Interviewer: What surface does this antibody Fv cover?

Designer: A largely hydrophobic patch of strands and neighbouring loops on ThiS, a thiamine biosynthesis protein from Bacteroidales. All structures and outcomes here are computed predictions, untested by experiment.

Interviewer: The target sequence is: MKVRINNKQHETQAKTVSELAAQLQLPAKGVAIAIDNELKPRTTWDDTILQEGATITIIKAACGG

The starting Fv, numbered sequentially along each chain, is: VH: QVQLVQSGAEVKKPGSSVKVSCKASGGTISDYLISWVRQAPGQGLEWMGWILQKPGLTNYAQKFQGRVIITADESSNTAYMELNSLKSEDTAVYYCAKLPQSYYDDDDDDDDGDLDIWGQGTMVTVSS VL: DIVLTQTPLSLPVSLGDQASISCRSSQSLDESNGIGPVHWYLQKPGQSPKLLIYKVSNRASGVPDRFSGSGSGTDFTLKISRVEAEDLGVYFCSQWDGILQLTFGAGTKLELK

This is the structural model for those sequences.
């Protein structure tokens, strides 16, 4: 499916926000994700289904390991 | 260097609203995550919310949800914080700030963000 | 919501003293919850706050090496090995949560005896 990530087109096989985060190798901490301008708590990522043409915003903050 | 310059001090009556401006120079406001933080006299720092204008994402602290509106105007390179239904406990210095964080992109860059940049603060006094 | 508890709230010192400030988070720094690391700010009298330590232990640009940060889990500490006059002010710890909401501790005022 095609989605927009931070205003760039991206093609992905991911079905959920969790799968997309894993594909992008996002850090475990200090990352927030919004889908169509709605911030999604990390506890909802496994259950948040990506739809064709979704607008995805990924914001990184400083985090510790 | 990016600088944030805020509008001047204001005196307001209870029940009114205030809109504080935060003008950026040396950078483009719509590319930054701009936070608003207030400090009542002799008290600590209290986060109110932030805006990321590109793509138009806001986040508000629960305490201020429904009373605060944070916006930005790319053409004037200015962010705004409007606080409605003012009460005496809203008397504080209001800061805008670009705080350390990074926007994700495709570049393989391990930079965790820029240093912090704070406006000079705007005193808002709410009195009858 | 995260609660950051700083101790002490007031720390009277003489110049040259060591100083230690504690910040305790109500939630563990756990990779599964998305909570970010503790940062420290200094607000000198009459000034805006300024980043001092980021990501627990990293000194911001221009911060002297007499400042050090440490900690993990719920417990974080800022130390000053020899207090100088320019170090006086209020120290705040802060932490971002998993949707980038920010929390500050109540502050610790470092002041002369």
């Amino acid at each position: 499916m095609k989605v927009r990530i931070n205003n760039k087109q991206h093609e992905t096989q991911a079905k959920t926000v969790s799968e997309l985060a894993a594909q992008l190798q996002l850090p475990a901490k200090g990352v927030a994700i919004a889908i169509d301008n709605e911030l999604k708590p990390r506890t909802t990522w496994d259950d948040t289904i990506l739809q064709e043409g979704a607008t995805i915003t990924i914001i990184k903050a400083a985090c510790g390991g | 260097q990016v600088q944030l310059v805020q509008s001047g001090a204001e005196v307001k009556k209870p029940g009114s609203s205030v809109k504080v401006s935060c003008k950026a120079s040396g950078g483009t406001i719509s590319d930054y995550l701009i936070s608003w933080v207030r400090q009542a006299p002799g008290q600590g720092l209290e986060w109110m919310g932030w805006i990321l204008q590109k793509p138009g994402l806001t986040n508000y602290a629960q305490k201020f949800q429904g009373r605060v509106i944070i916006t930005a105007d790319e053409s004037s390179n200015t962010a705004y914080m409007e606080l409605n239904s003012l009460k005496s406990e809203d008397t504080a210095v209001y800061y805008c700030a670009k705080l350390p964080q990074s926007y994700y992109d495709d570049d393989d860059d391990d930079d965790d963000g820029d240093l912090d940049i704070w406006g000079q603060g705007t005193m808002v006094t709410v009195s009858s | 919501d995260i609660v950051l508890t700083q101790t002490p709230l007031s720390l009277p010192v003489s110049l040259g003293d060591q100083a230690s400030i504690s910040c305790r988070s109500s939630q563990s720094l756990d990779e599964s919850n998305g909570i970010g690391p503790v940062h420290w700010y200094l607000q000198k009298p009459g000034q805006s706050p300024k980043l001092l330590i980021y990501k627990v232990s990293n000194r911001a640009s221009g911060v002297p090496d007499r400042f050090s940060g440490s900690g993990s889990g719920t417990d974080f500490t800022l130390k000053i090995s020899r207090v100088e006059a320019e170090d006086l002010g209020v120290y705040f710890c802060s932490q971002w949560d998993g949707i980038l909401q920010l929390t500050f501790g109540a502050g610790t005022k470092l002041e002369l005896k």

What does heavy-chain L57K, in CDR-H2, do?

Designer: It is predicted to be deleterious. The leucine rests against target A34, N37 and L39, whereas the lysine variant cannot be placed reliably. A charge probably suits this partly nonpolar spot poorly.

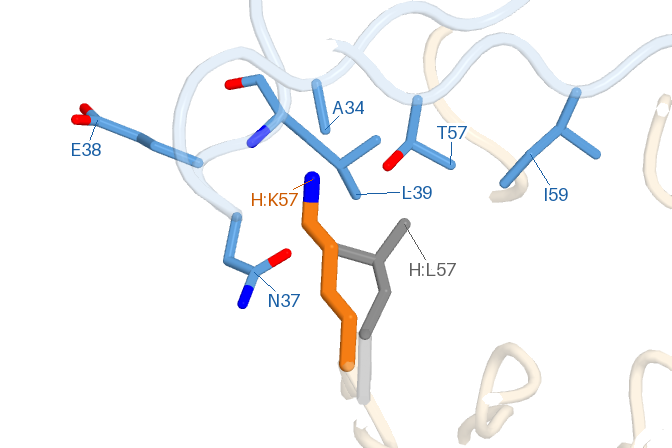
Heavy-chain L57K overlaid on the earlier pose, with the old side chain gray, the new orange, and target residues including A34, N37 and L39 blue. Each close-up shows one of several predicted models, with close polar atoms joined by dashes; only those that persist from model to model count as bonds in the text.

Interviewer: And heavy-chain L57V + heavy-chain Y103F + light-chain L100S?

Designer: The modelled interface deteriorates. Besides the L57 contacts, heavy-chain Y103 originally meets target N6, and light-chain L100 covers target A32, I59 and A61. Shrinking two leucines may cost hydrophobic contact, but the new pose is uncertain and no substitution is isolated.

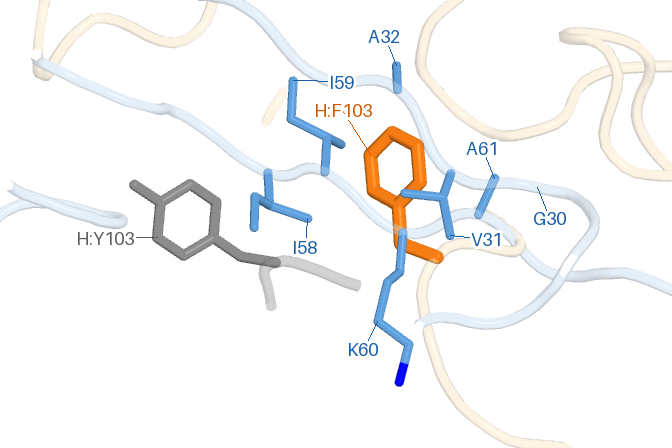
Heavy-chain Y103F overlaid on the earlier pose, with target I58, I59 and K60.

Interviewer: What about light-chain S32T, in CDR-L1?

Designer: It is predicted to be neutral. Either small hydroxyl side chain only grazes target R42.

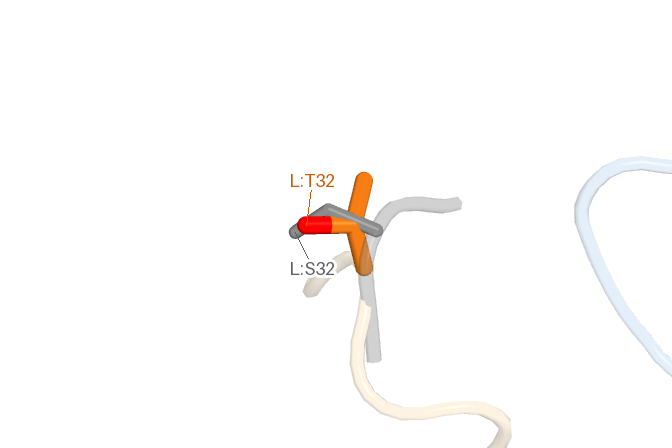
Light-chain S32T, with no target residue near enough to draw.

Interviewer: Heavy-chain D106G, in CDR-H3?

Designer: It comes out level with the incumbent, still the starting design. Glycine gives up only a marginal contact with target K8.

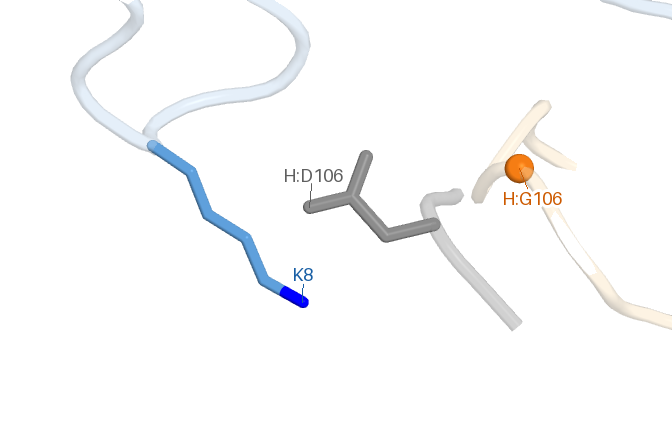
Heavy-chain D106G with target K8.

Interviewer: How does heavy-chain P55A + heavy-chain G56L + light-chain E31Y fare?

Designer: It comes out behind in the prediction. Beforehand, the proline lies against target T57, the glycine has no lasting partner, and the glutamate brushes target K29. Without a dependable new pose, the cause stays open.

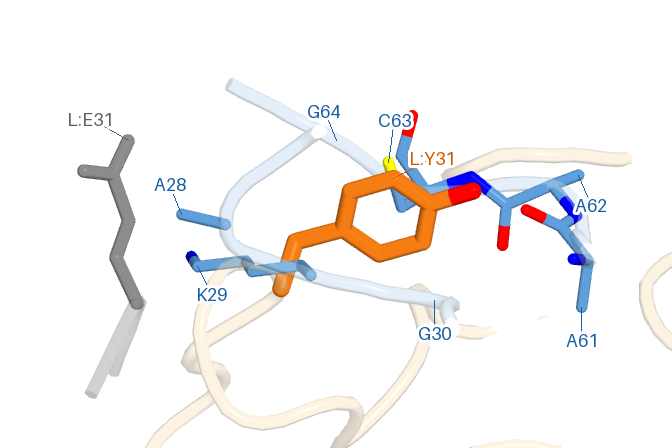
Light-chain E31Y overlaid on the earlier pose, with target A28, K29 and G30.

Interviewer: And light-chain S32W?

Designer: The predicted effect is neutral. Even tryptophan only skims target R42 and T43. The pose shifts, and target L39 trades heavy-chain L57 for light-chain I99.

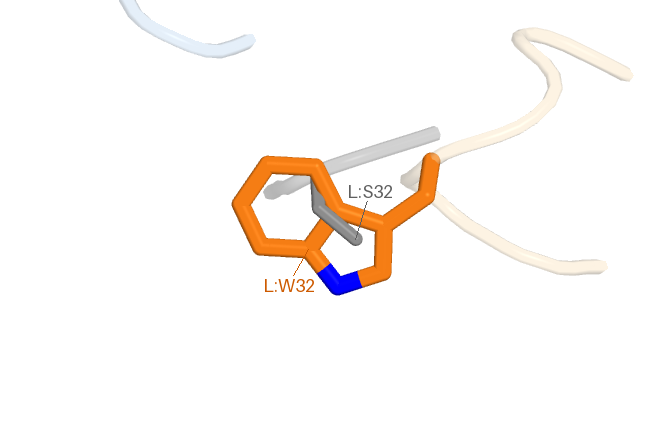
Light-chain S32W, with no target residue within drawing range.

Interviewer: Heavy-chain D109E, in CDR-H3?

Designer: The modelled interaction is about as strong. Aspartate scarcely reaches target K60, and the longer glutamate finds no stable partner.

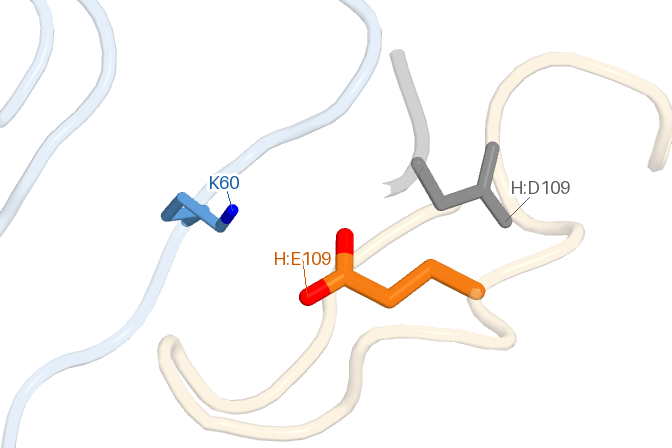
Heavy-chain D109E with target K60, the old binder overlaid on the new pose.

Interviewer: What about heavy-chain Q101F + light-chain P37Y + light-chain W96I?

Designer: This is expected to be a far stronger binder, and becomes the incumbent. In CDR-H3, glutamine against target A61 gives way to phenylalanine against target I59. The CDR-L1 tyrosine reaches target K29, where proline had no partner, while the CDR-L3 isoleucine loses tryptophan's faint touch on target A61.

Heavy-chain P100 also gains a backbone hydrogen bond with target A62, though some contacts go, including heavy-chain L52 with target I59. An aromatic ring on the hydrophobic strand plausibly helps, but the three substitutions share the credit.

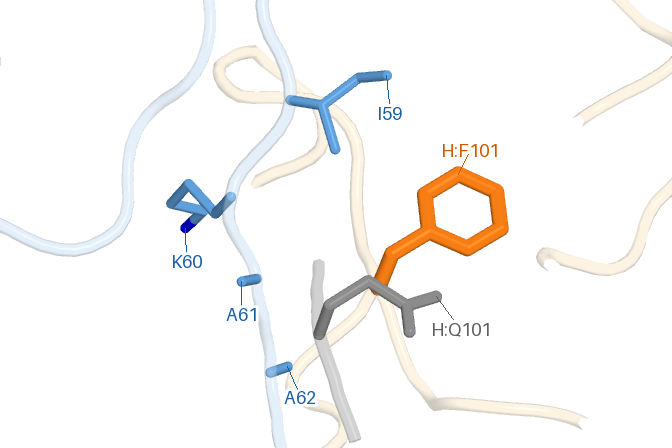
Heavy-chain Q101F with target I59, K60, A61 and A62.

Interviewer: From there, heavy-chain D114P?

Designer: It is predicted to be neutral. Proline, which lacks an amide hydrogen, loses this CDR-H3 position's backbone hydrogen bond with target G64, and contacts elsewhere go too. Why that costs so little is unclear.

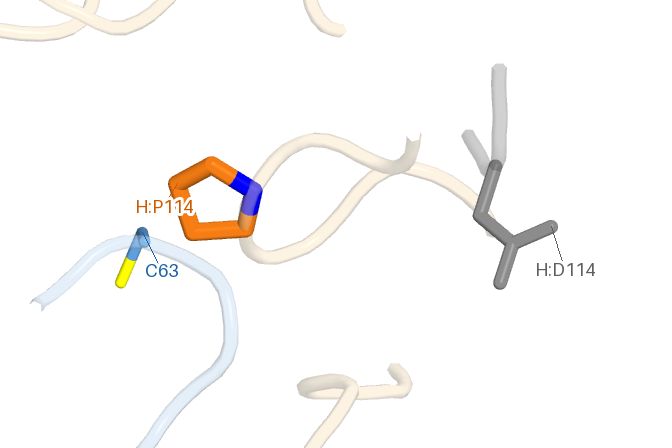
Heavy-chain D114P with target C63, the old binder overlaid on the new pose.

Interviewer: Light-chain L29F, in CDR-L1?

Designer: The prediction is a tie. The backbone hydrogen bond to target K29 persists and the ring adds contact there, perhaps offset by losses such as that lysine's salt bridge with light-chain D30.

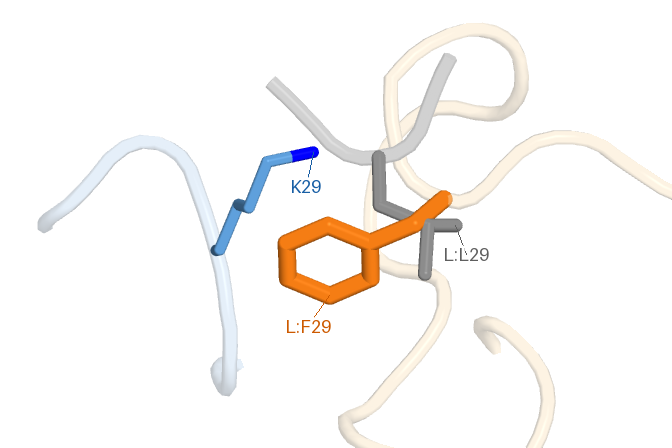
Light-chain L29F with target K29.

Interviewer: And heavy-chain P55N + heavy-chain S102G + light-chain I35T?

Designer: Modelled strength hardly changes. Asparagine replaces proline's contact on target T57 with hydrogen bonds to target T57 and N37. Glycine keeps serine's backbone bond with target K60, and threonine bonds through its backbone to target G30, which isoleucine only brushed. Lost hydrophobic contacts elsewhere may cancel these gains.

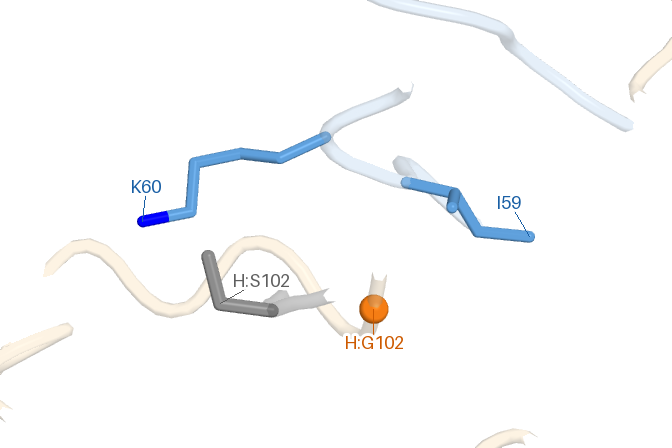
Heavy-chain S102G with target I59 and K60.

Interviewer: What of light-chain N33D + A60F + Q101S?

Designer: This step is predicted to be neutral. The first two lose glancing contacts with target R42 and G65 respectively, and the third has no steady partner before or after.

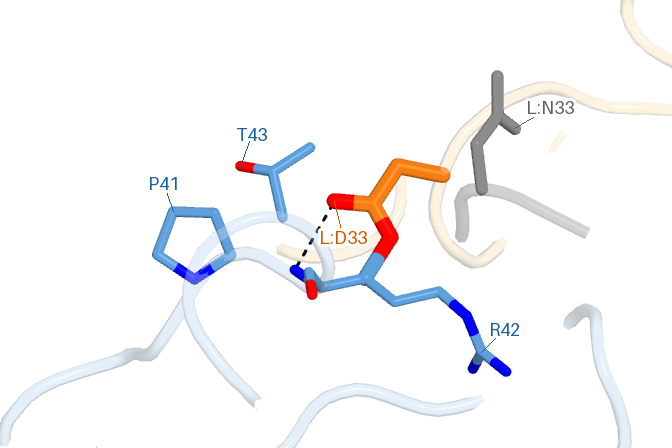
Light-chain N33D with target P41, R42 and T43.

Interviewer: Heavy-chain Y104M, in CDR-H3?

Designer: It comes out even in the prediction. Methionine keeps the contact and backbone bond with target I58, exchanging target L24 and L26 for P27 and K60. A flexible hydrophobic side chain apparently serves as well as the ring.

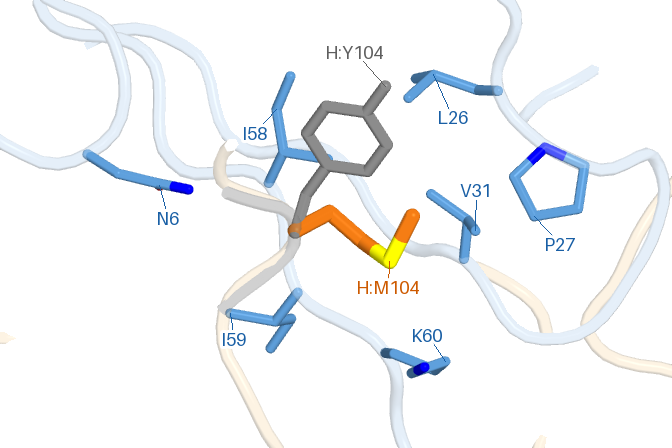
Heavy-chain Y104M with target L26, P27, I58 and K60.

Interviewer: Light-chain I99D, in CDR-L3?

Designer: The modelled interaction gets much stronger, making this the incumbent. Isoleucine lay against target L39 and P41. Aspartate keeps P41, hydrogen-bonds to the backbone of target R42, and pairs backbone to backbone with target V31. Heavy-chain W50 and L52 also gain contact with target I59. A short hydrogen-bond acceptor seems to anchor this loop and help the hydrophobic patch seat.

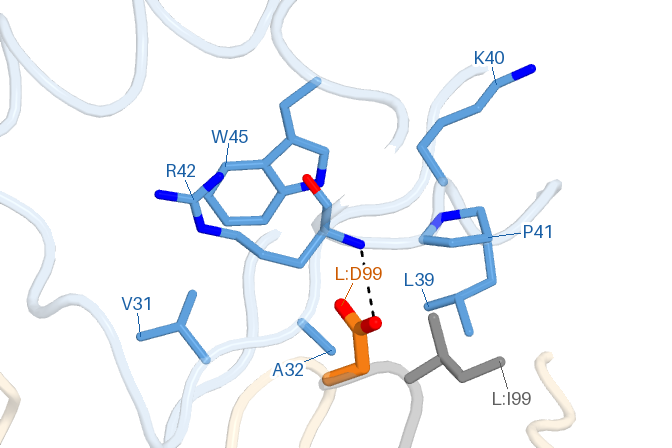
Light-chain I99D with target V31, L39, P41 and R42.

Interviewer: How about heavy-chain P100A + light-chain N33D + light-chain D99I?

Designer: That is expected to be a far weaker binder. Alanine retains proline's backbone bond with target A62, and light-chain D33 merely skims target R42 and T43. Restoring isoleucine removes the bonds to target V31 and R42. The pose shifts, and heavy-chain W50 leaves target A32 and I59. Given the previous step, the reversal is the likeliest cause, though it is not isolated here.

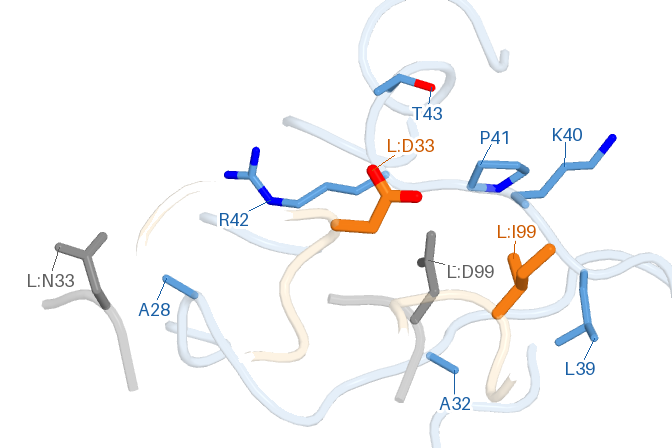
Light-chain D99I + N33D with target L39, P41, R42 and T43.

Interviewer: And heavy-chain P55N + light-chain A60F + light-chain I96A?

Designer: The modelled interface deteriorates. Asparagine meets target T57 more firmly than proline, and phenylalanine, like alanine, hardly reaches target G65. Light-chain I96 sits against target A61 in the incumbent, and alanine loosens that contact. This may be the cost, since the other two substitutions appeared in neutral combinations, albeit on an earlier incumbent.

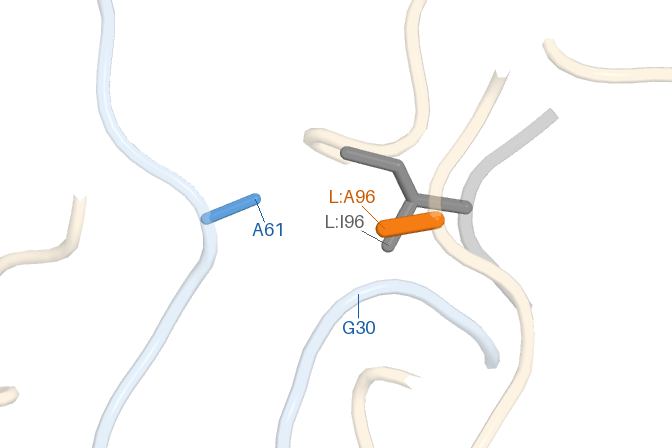
Light-chain I96A with target G30 and A61.

Interviewer: What does heavy-chain D109E do on this incumbent?

Designer: It is predicted to be neutral again. Either acid makes only fleeting contact with target K60.

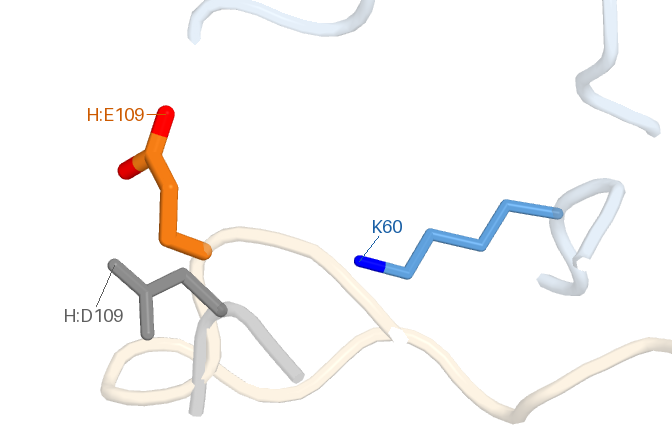
Heavy-chain D109E with target K60.

Interviewer: Which design comes out best overall?

Designer: The one carrying heavy-chain Q101F + light-chain P37Y + light-chain W96I + light-chain I99D. It is far ahead of the start in the prediction, with a confidently modelled interface.

Its sequence is: VH: QVQLVQSGAEVKKPGSSVKVSCKASGGTISDYLISWVRQAPGQGLEWMGWILQKPGLTNYAQKFQGRVIITADESSNTAYMELNSLKSEDTAVYYCAKLPFSYYDDDDDDDDGDLDIWGQGTMVTVSS VL: DIVLTQTPLSLPVSLGDQASISCRSSQSLDESNGIGYVHWYLQKPGQSPKLLIYKVSNRASGVPDRFSGSGSGTDFTLKISRVEAEDLGVYFCSQIDGDLQLTFGAGTKLELK

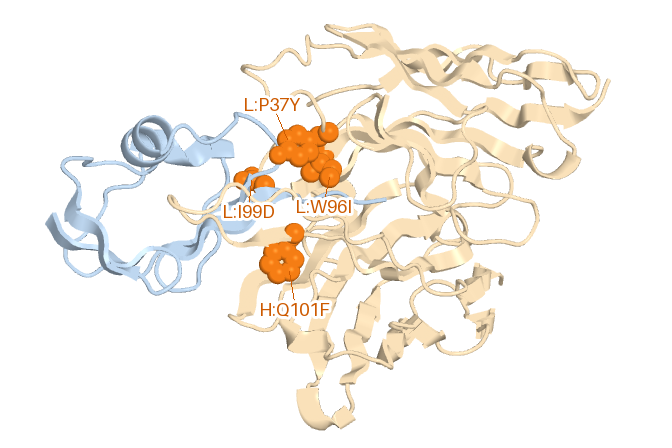
The final complex, target pale blue and binder pale orange, with side chains that differ from the start as orange spheres.

Interviewer: So what does this target want from a binder?

Designer: The predictions favor hydrophobic cover over target A32, A34, L39, I59 and A61, supplied by heavy-chain W50, L52, L57, F101 and Y103 and light-chain Y37, I96 and L100. CDR-H3 adds backbone hydrogen bonds along target I58, K60 and A62, and heavy-chain position 104 accepts tyrosine or methionine. The clearest single preference is aspartate over isoleucine at light-chain 99, bonding to the backbone of target V31 and R42.

They disfavor lysine at heavy-chain 57 and, less certainly, combinations that shrink heavy-chain L57 or light-chain I96 or L100, as well as heavy-chain P55A + heavy-chain G56L + light-chain E31Y. Substitutions at the fringe, such as light-chain 32 and heavy-chain 106 and 109, make little predicted difference.